Fitting a nanobody to Endonuclease VIII

How does a binder grip a surface where greasy side chains lie among hydroxyls, exposed backbone and a positive charge? This site on Endonuclease VIII, a DNA repair enzyme from Gammaproteobacteria, poses that problem: covering nonpolar groups is generally favorable, but polar groups stripped of water need new partners. Every structure and outcome here is computed, not measured.

Target sequence: MPEGPEIRRAADKLEAAIKGEPLTDAWFAFPQLQPYQSLLIGQRVTHIATRGKALLTHFSGGLTLYSHNQLYGVWRVVDAGEQPASNRVLRVRLQTARKAILLYSASDIEMLTAEQVAHHPFLLRVGQMCWI

Starting nanobody: QVQLVESGGGLVQPGGSLRLSCAASGFIFRISAMGWYRQAPGKQRELVARFIRGDGAYYADSVKGRFTISGDNAKNTVYLQMNSLKPEDTAVYYCNANELDLGLPPKVFEYWGQGTQVTVSS

Co-folded model of the target and the binder:
């Protein structure tokens, strides 16, 4: 089981699995998170930061997934398309063409804006649809 | 409310080209991603190409090098240029857009066009 600085090691393992690769699928168990599933397709995880024992999974489109495992949450790394047998409840699946990361059992999971994460005083600029 | 209208589908021979258009109208201010999905008979809907604000273009591996997504900001229109078409590209192509409202929490809305048929056949 990870202890103390193990949270950074876990984040590093998750980054090694999916960082920089386009997401081909995103799945969330909680209904309030499900609207983000389609938004995330084609985005990339740019990095996974730690804040205390929480993970901050940053997406290239500007949102951040907050997760805290508490006493019972577990992340796994699997091959893309693999569905491991588990008695635990799946909460999050983030998949690229090669790998997926799976969060089981955790209940403290939220989607945050860049402002919430960075505590910036300014509003992000919102503009017209820009294609290329 | 955002409305998406596709055009440009049709019948084409293998090796041919088509250009799909998707015009967005309504309150498009917060559109954060726009692109194309496709669904062939008996298959799941799959992402084909997508432009993501602040990130760039994404393409499915099956279409890389053959398809190009582009846009015309003045017309609020996204195009899918499809070259070197194969029978496997036969599907209904759907325009898709995500609206991102940066509130607390952020809210996402999803919009779909009605679909346009692309048929690649001899």
């Amino acid at each position: 089981m990870p202890e103390g600085p193990e949270i950074r090691r876990a984040a590093d393992k998750l980054e090694a699995a999916i960082k920089g690769e386009p997401l081909t699928d995103a799945w969330f168990a909680f209904p309030q998170l499900q609207p983000y599933q389609s938004l995330l397709i084609g985005q990339r995880v740019t990095h996974i930061a730690t804040r205390g024992k929480a993970l901050l999974t940053h997406f290239s489109g500007g949102l951040t997934l907050y997760s805290h495992n508490q006493l019972y949450g577990v992340w796994r790394v699997v091959d893309a398309g693999e569905q491991p047998a588990s008695n635990r409840v799946l909460r999050v699946r983030l998949q690229t063409a090669r790998k997926a990361i799976l969060l089981y059992s955790a209940s403290d999971i939220e989607m945050l804006t860049a402002e919430q994460v960075a505590h910036h005083p300014f509003l992000l600029r919102v503009g017209q649809m820009c294609w290329i | 409310q955002v409305q998406l209208v596709e055009s440009g589908g049709g019948l084409v021979q293998p090796g041919g080209s088509l250009r799909l258009s998707c015009a967005a109208s309504g309150f498009i201010f917060r559109i954060s991603a726009m692109g194309w999905y496709r669904q062939a008979p008996g298959k799941q809907r799959e992402l084909v190409a997508r432009f993501i604000r602040g990130d760039g273009a994404y393409y499915a591996d099956s279409v890389k090098g053959r398809f190009t997504i582009s846009g015309d900001n003045a017309k609020n229109t996204v195009y899918l240029q499809m070259n070197s078409l194969k029978p496997e590209d036969t599907a209904v192509y759907y325009c898709n857009a995500n609206e991102l409202d940066l509130g607390l929490p952020p809210k996402v809305f999803e919009y779909w066009g009605q679909g346009t048929q692309v048929t690649v056949s001899s």

Residues are numbered sequentially along each chain, not by an antibody scheme. Every edit is made to the template, the best nanobody so far.

Problem: Should I expect V108L to leave binding intact, or change it?

Solution: Change it, much for the worse, by prediction. In the binder's CDR3, Val108 nestles against target Pro35, Tyr36 and Leu39. With leucine, no reliable binding pose emerges, perhaps because the longer side chain does not fit. Valine stays.

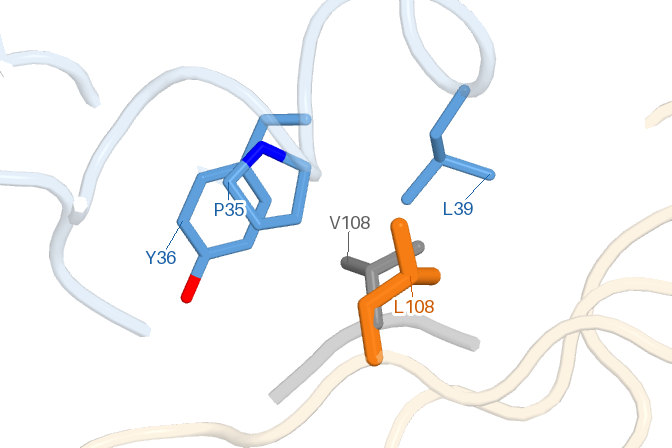
V108L is shown with the old side chain gray, the new one orange, and target Pro35, Tyr36 and Leu39 blue. The close-ups each come from a single predicted structure, whose polar contacts are dashed; only those that persist from model to model count as bonds in the text.

Problem: How would you describe the impact of L104T on binding?

Solution: Positive, the prediction says. Leu104 in CDR3 rests against target Gln116, which the smaller, more polar threonine only grazes. That reduced contact does not explain the gain. L104T enters the template.

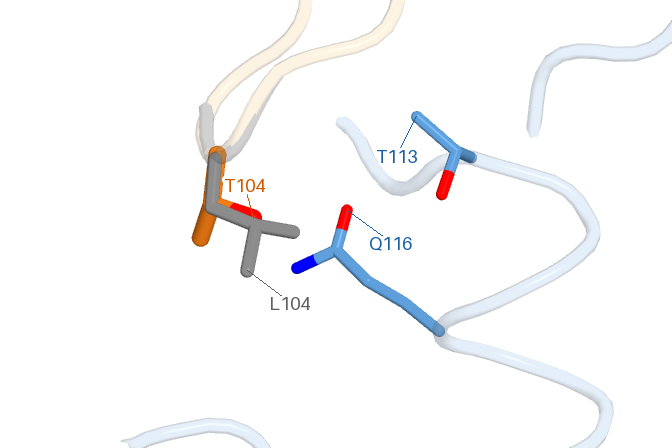
L104T beside target Thr113 and Gln116.

Problem: Can N98I be regarded as beneficial for engaging the target?

Solution: Yes, the predicted benefit is large. Asn98 in CDR3 touches target Leu39, while isoleucine lies against both Leu39 and Ser38. Binder Tyr37 and Arg50 also gain hydrogen bonds to that serine. A nonpolar side chain probably suits the leucine better and may help these neighbors settle. N98I is carried forward.

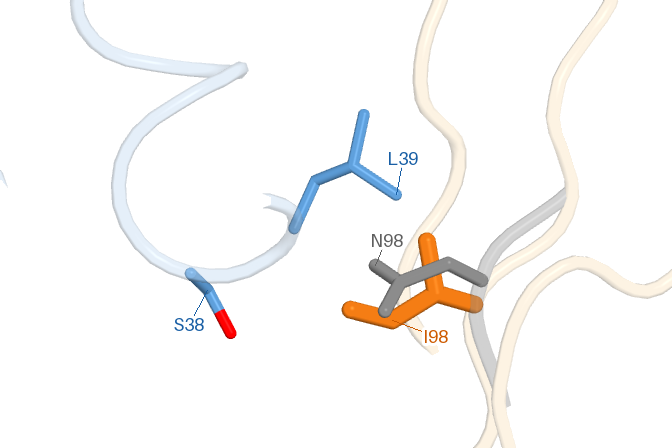
N98I beside target Ser38 and Leu39.

Problem: Briefly, what does D55F do to binding?

Solution: It impairs predicted binding. Asp55 in CDR2 forms a salt bridge with target Arg44 and a hydrogen bond to target Ser60. Phenylalanine makes neither and simply leans on the serine, suggesting that a greasy ring is a poor match for this polar spot. The template keeps aspartate.

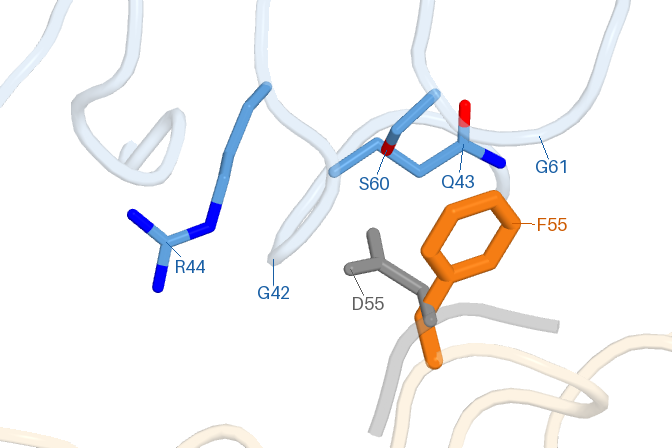
D55F near target Arg44 and Ser60.

Problem: True or false, E110R would impair recognition of the target?

Solution: True, as modelled. Glu110 in CDR3 accepts a hydrogen bond from target Ser38, whereas arginine, longer and oppositely charged, hardly meets it. That serine also loses a hydrogen bond from binder Arg50 and its contact with binder Ile98, so the disturbance seems to spread. The edit is dropped.

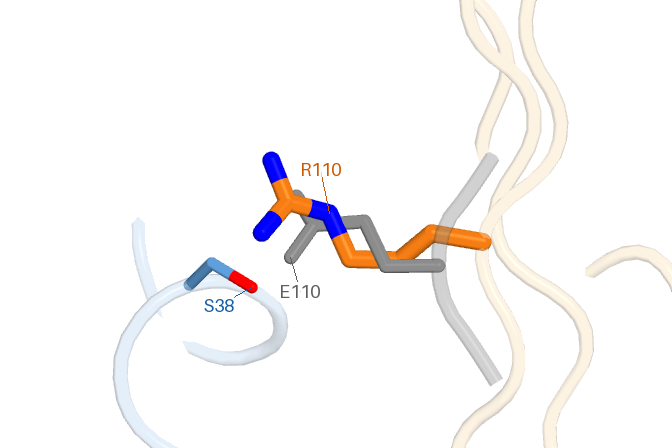
E110R beside target Ser38.

Problem: If S32N, Y58K, G103I and T104V were adopted together, would they be worth keeping?

Solution: No, predicted binding declines. Asn32 in CDR1 gains contact with target Leu39. In CDR3, Val104 settles against target Gln116, while Ile103 only brushes target Thr113. In CDR2, Lys58 gives up tyrosine's contacts with target Pro22 and Ile41 and brings positive charge near target Arg44. Binder Leu47, Arg50 and Ile98 lose contacts too. Repulsion may contribute, but no edit can be blamed alone, and none is kept.

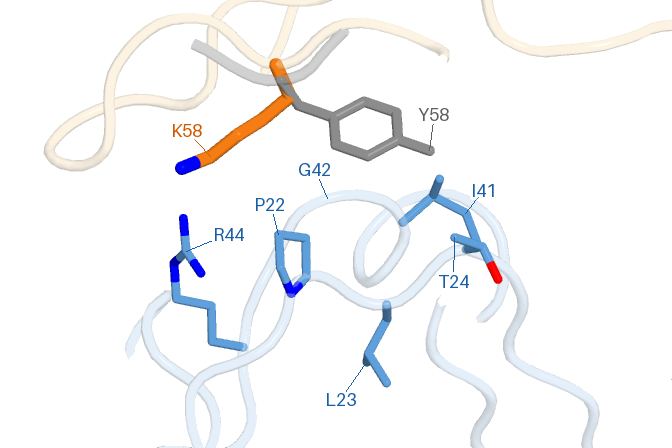
Y58K near target Pro22, Ile41, Gly42 and Arg44.

Problem: Should I expect Y58I to preserve binding, or alter it?

Solution: Preserve it, by prediction. Isoleucine still covers target Ile41 and Gly42, though it misses Pro22, and binder Tyr37, Leu47 and Ile98 shed contacts. A sizable nonpolar side chain apparently does enough here without a ring. The template is unchanged.

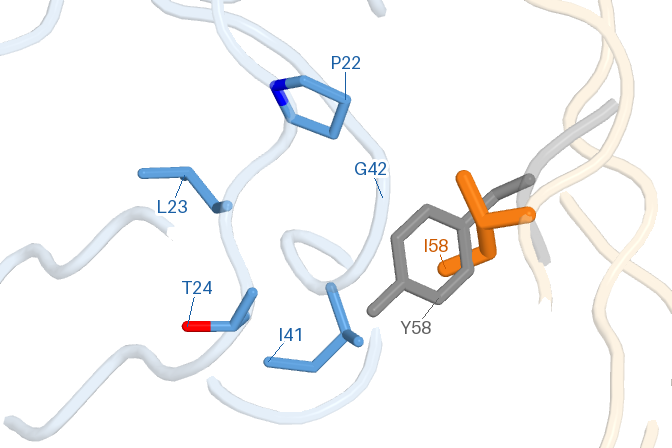
Y58I near target Pro22, Ile41 and Gly42.

Problem: How would you describe the impact of D55N?

Solution: Negligible, as computed. Asparagine, similar in shape but neutral, loses the salt bridge to target Arg44 and keeps the hydrogen bond to target Ser60. Set beside D55F, this suggests that a compact polar group matters more than the charge. Asp55 remains in the template.

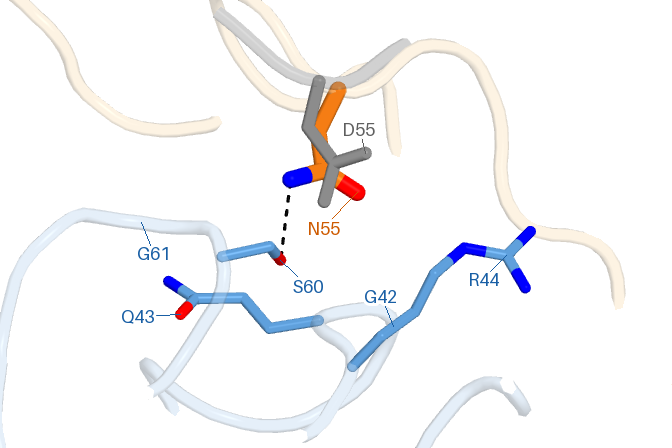
D55N near target Arg44 and Ser60.

Problem: Can Y58F be regarded as beneficial?

Solution: No, it is predicted to be inconsequential. Like tyrosine, phenylalanine lies across target Pro22, Ile41 and Gly42, so the hydroxyl looks dispensable. Binder Tyr37 loses its hydrogen bond to target Ser38 at no evident cost. The template stands.

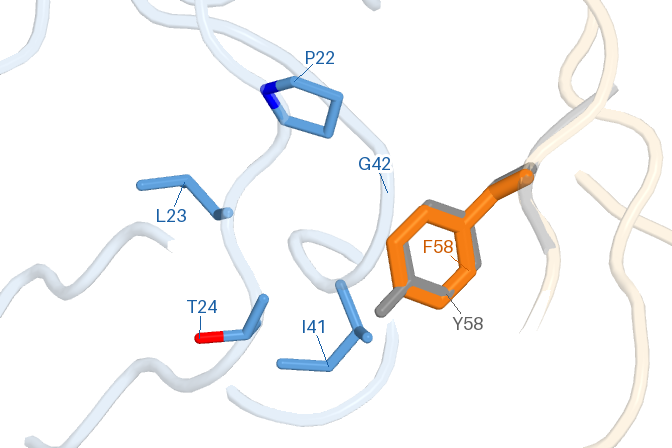
Y58F near target Pro22, Ile41 and Gly42.

Problem: Briefly, I52Y and binding?

Solution: It sharply impairs predicted binding. Ile52 in CDR2 sits against target Gly42. Tyrosine extends that contact to Gln43 and hydrogen bonds to the target backbone at Leu39 and Ile41, but binder Arg50 loses its own bond to Ile41. The ring may be displacing a more valuable interaction, so new hydrogen bonds need not mean progress. The edit is dropped.

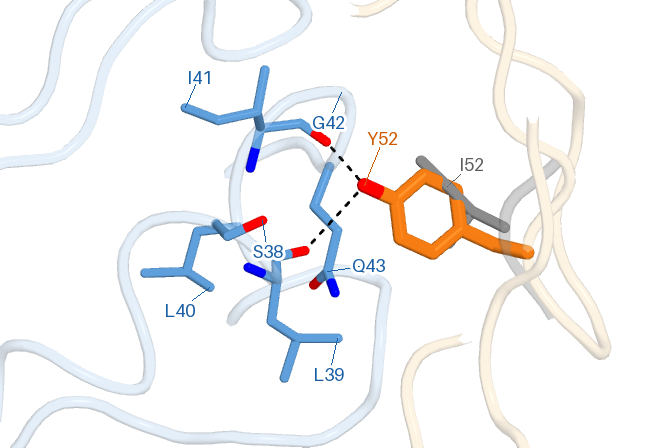
I52Y near target Leu39, Ile41, Gly42 and Gln43.

Problem: True or false, Y58S would impair recognition?

Solution: True, and severely so in the model. Serine scarcely reaches target Gly42 and abandons Pro22 and Ile41. Binder Tyr37 also loses its bond to target Ser38, but Y58F tolerates that, so the missing nonpolar bulk is the likelier cause. The template stays as it is.

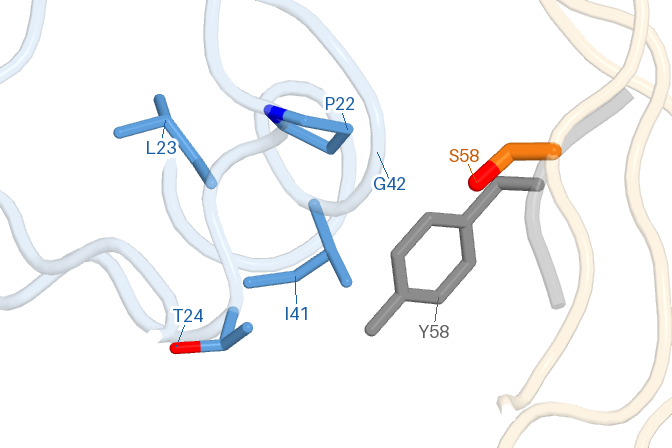
Y58S near target Pro22, Ile41 and Gly42.

Problem: If I52V, A57P, Y58F and G103T were adopted together, would they be worth keeping?

Solution: Yes, predicted binding improves. In CDR2, Val52 maintains contact with target Gly42, and Phe58 adds target Thr24 to the ring's existing partners. Binder Pro57 has no lasting target contact, though proline could stiffen the loop. Thr103 in CDR3, like glycine before it, only skims target Thr113 and Gln116. Y58F alone changes little, and the credit cannot be assigned to any single edit. All four join the template.

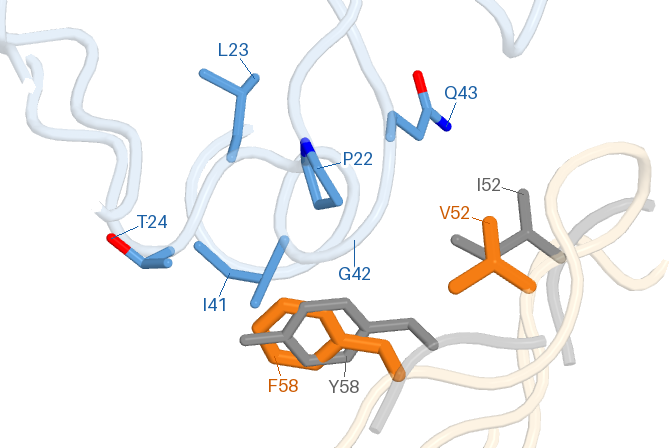
Y58F and I52V near target Pro22, Thr24, Ile41 and Gly42.

Problem: Should I expect T104A to leave binding intact, or change it?

Solution: Leave it intact, by prediction. In this template, binder Thr104 rests against target Gln116, and alanine does too. A methyl group appears sufficient, but with nothing gained, threonine stays.

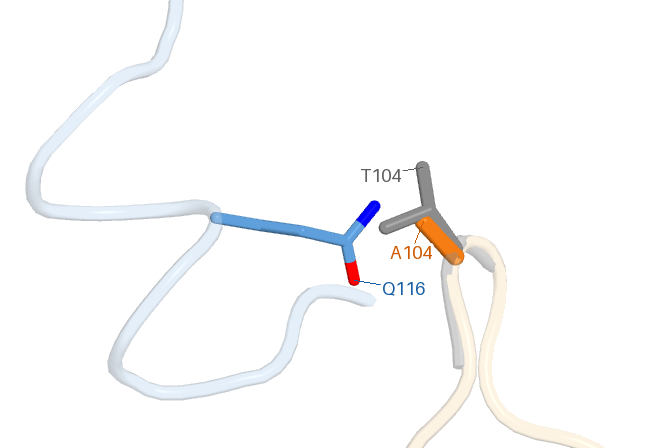
T104A beside target Gln116.

Problem: How would you describe the impact of R50M?

Solution: Negative, as computed. Arg50 in CDR2 donates hydrogen bonds to the target backbone at Ser38 and Ile41, and to the serine's side chain. Methionine has no equivalent donors and finds no stable contact, while binder Leu47 slips off target Ile41. Those lost bonds probably account for the decline, and arginine is retained.

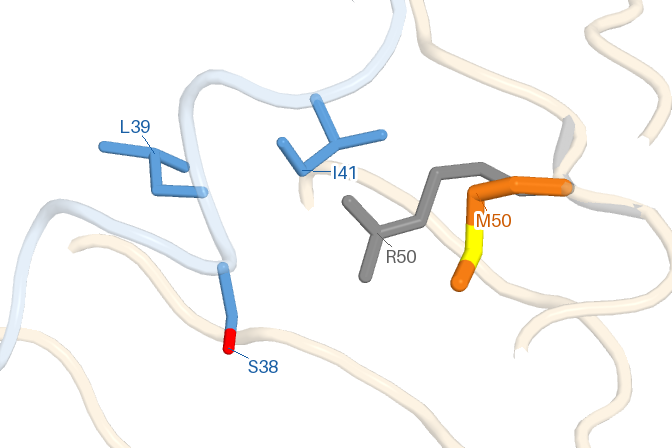
R50M near target Ser38, Leu39 and Ile41.

Problem: Can T104G be regarded as beneficial for engagement?

Solution: No, it is predicted to be detrimental. Glycine loses the contact with target Gln116 and only grazes target Thr113. Since alanine is tolerated, the cost may come from having no side chain at all, or from a floppier loop. The edit is dropped.

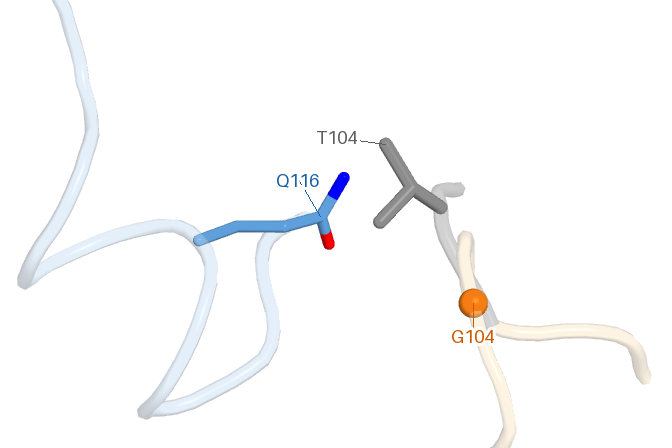
T104G beside target Gln116.

Problem: Briefly, P106T and binding?

Solution: It greatly impairs predicted binding. Pro106 in CDR3 tucks among target Tyr36, Leu63, Met111 and Thr113, with its backbone hydrogen bonded to the tyrosine. Threonine loses that bond and makes only glancing contacts. CDR2 shifts too, with binder Phe58 leaving target Thr24 and Ile41. The rigid proline ring probably both fills this largely nonpolar patch and helps position the binder, and it stays.

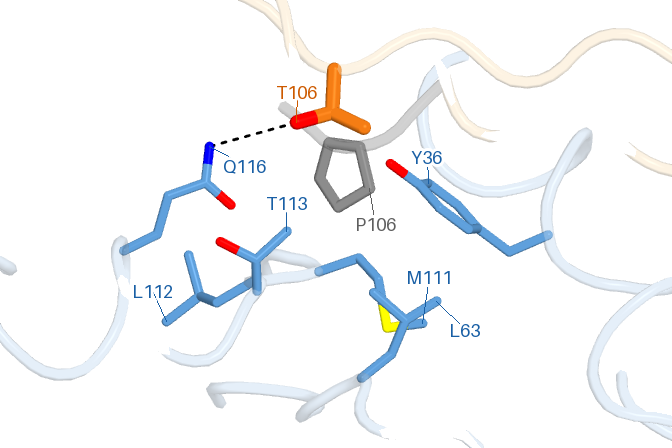
P106T near target Tyr36, Leu63, Met111 and Thr113.

Problem: True or false, T104I would impair recognition?

Solution: False; predicted recognition stays steady. Isoleucine meets target Gln116 as threonine does, again suggesting that the hydroxyl is unnecessary. The template is unchanged.

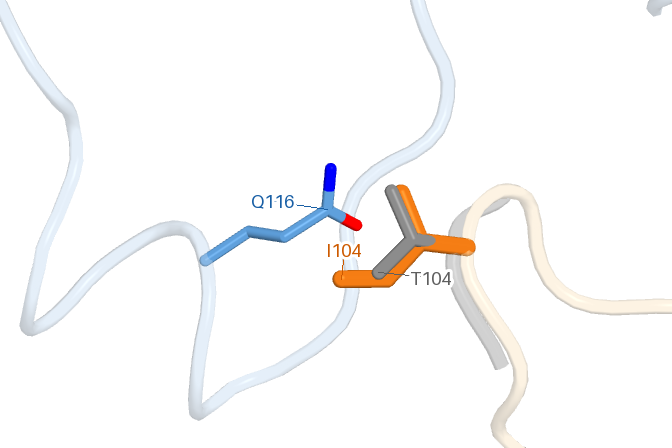
T104I beside target Gln116.

The best design carries I52V, A57P, Y58F, N98I, G103T and L104T. It is predicted to bind far better than the starting nanobody, with a confidently modelled interface.

Final nanobody: QVQLVESGGGLVQPGGSLRLSCAASGFIFRISAMGWYRQAPGKQRELVARFVRGDGPFYADSVKGRFTISGDNAKNTVYLQMNSLKPEDTAVYYCNAIELDLTTPPKVFEYWGQGTQVTVSS

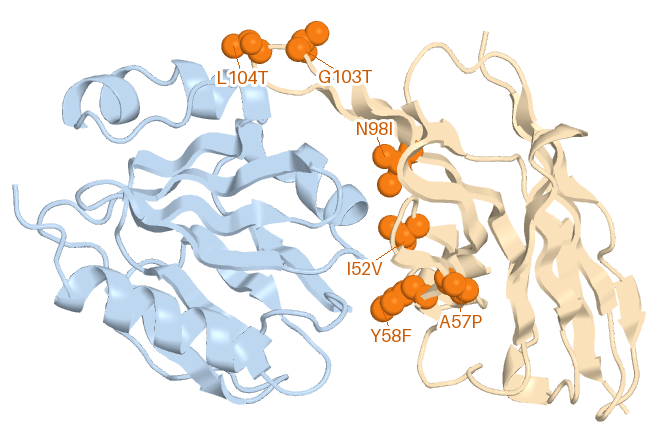
The final complex, with the target pale blue, the binder pale orange, and side chains that differ from the start as orange spheres.

What does this target want from a binder? The predictions favor closely fitted nonpolar side chains in CDR3: Ile98 against target Leu39, with binder Pro106 and Val108 around target Tyr36. In CDR2, they favor a ring or substantial nonpolar group at 58 and a compact, branched one at 52, both over target Gly42.

They also favor partners for the target's polar groups: binder Arg50 for the exposed backbone, binder Glu110 for target Ser38, and aspartate or asparagine at binder position 55 for target Ser60. Binder position 104 is more forgiving, accepting threonine, alanine or isoleucine, though leucine and glycine fare worse. The binder changes to avoid, by these predictions, are extra bulk at 52 or 108, a small polar residue at 58, a greasy ring at 55, charge reversal at 110, and giving up Arg50 or Pro106.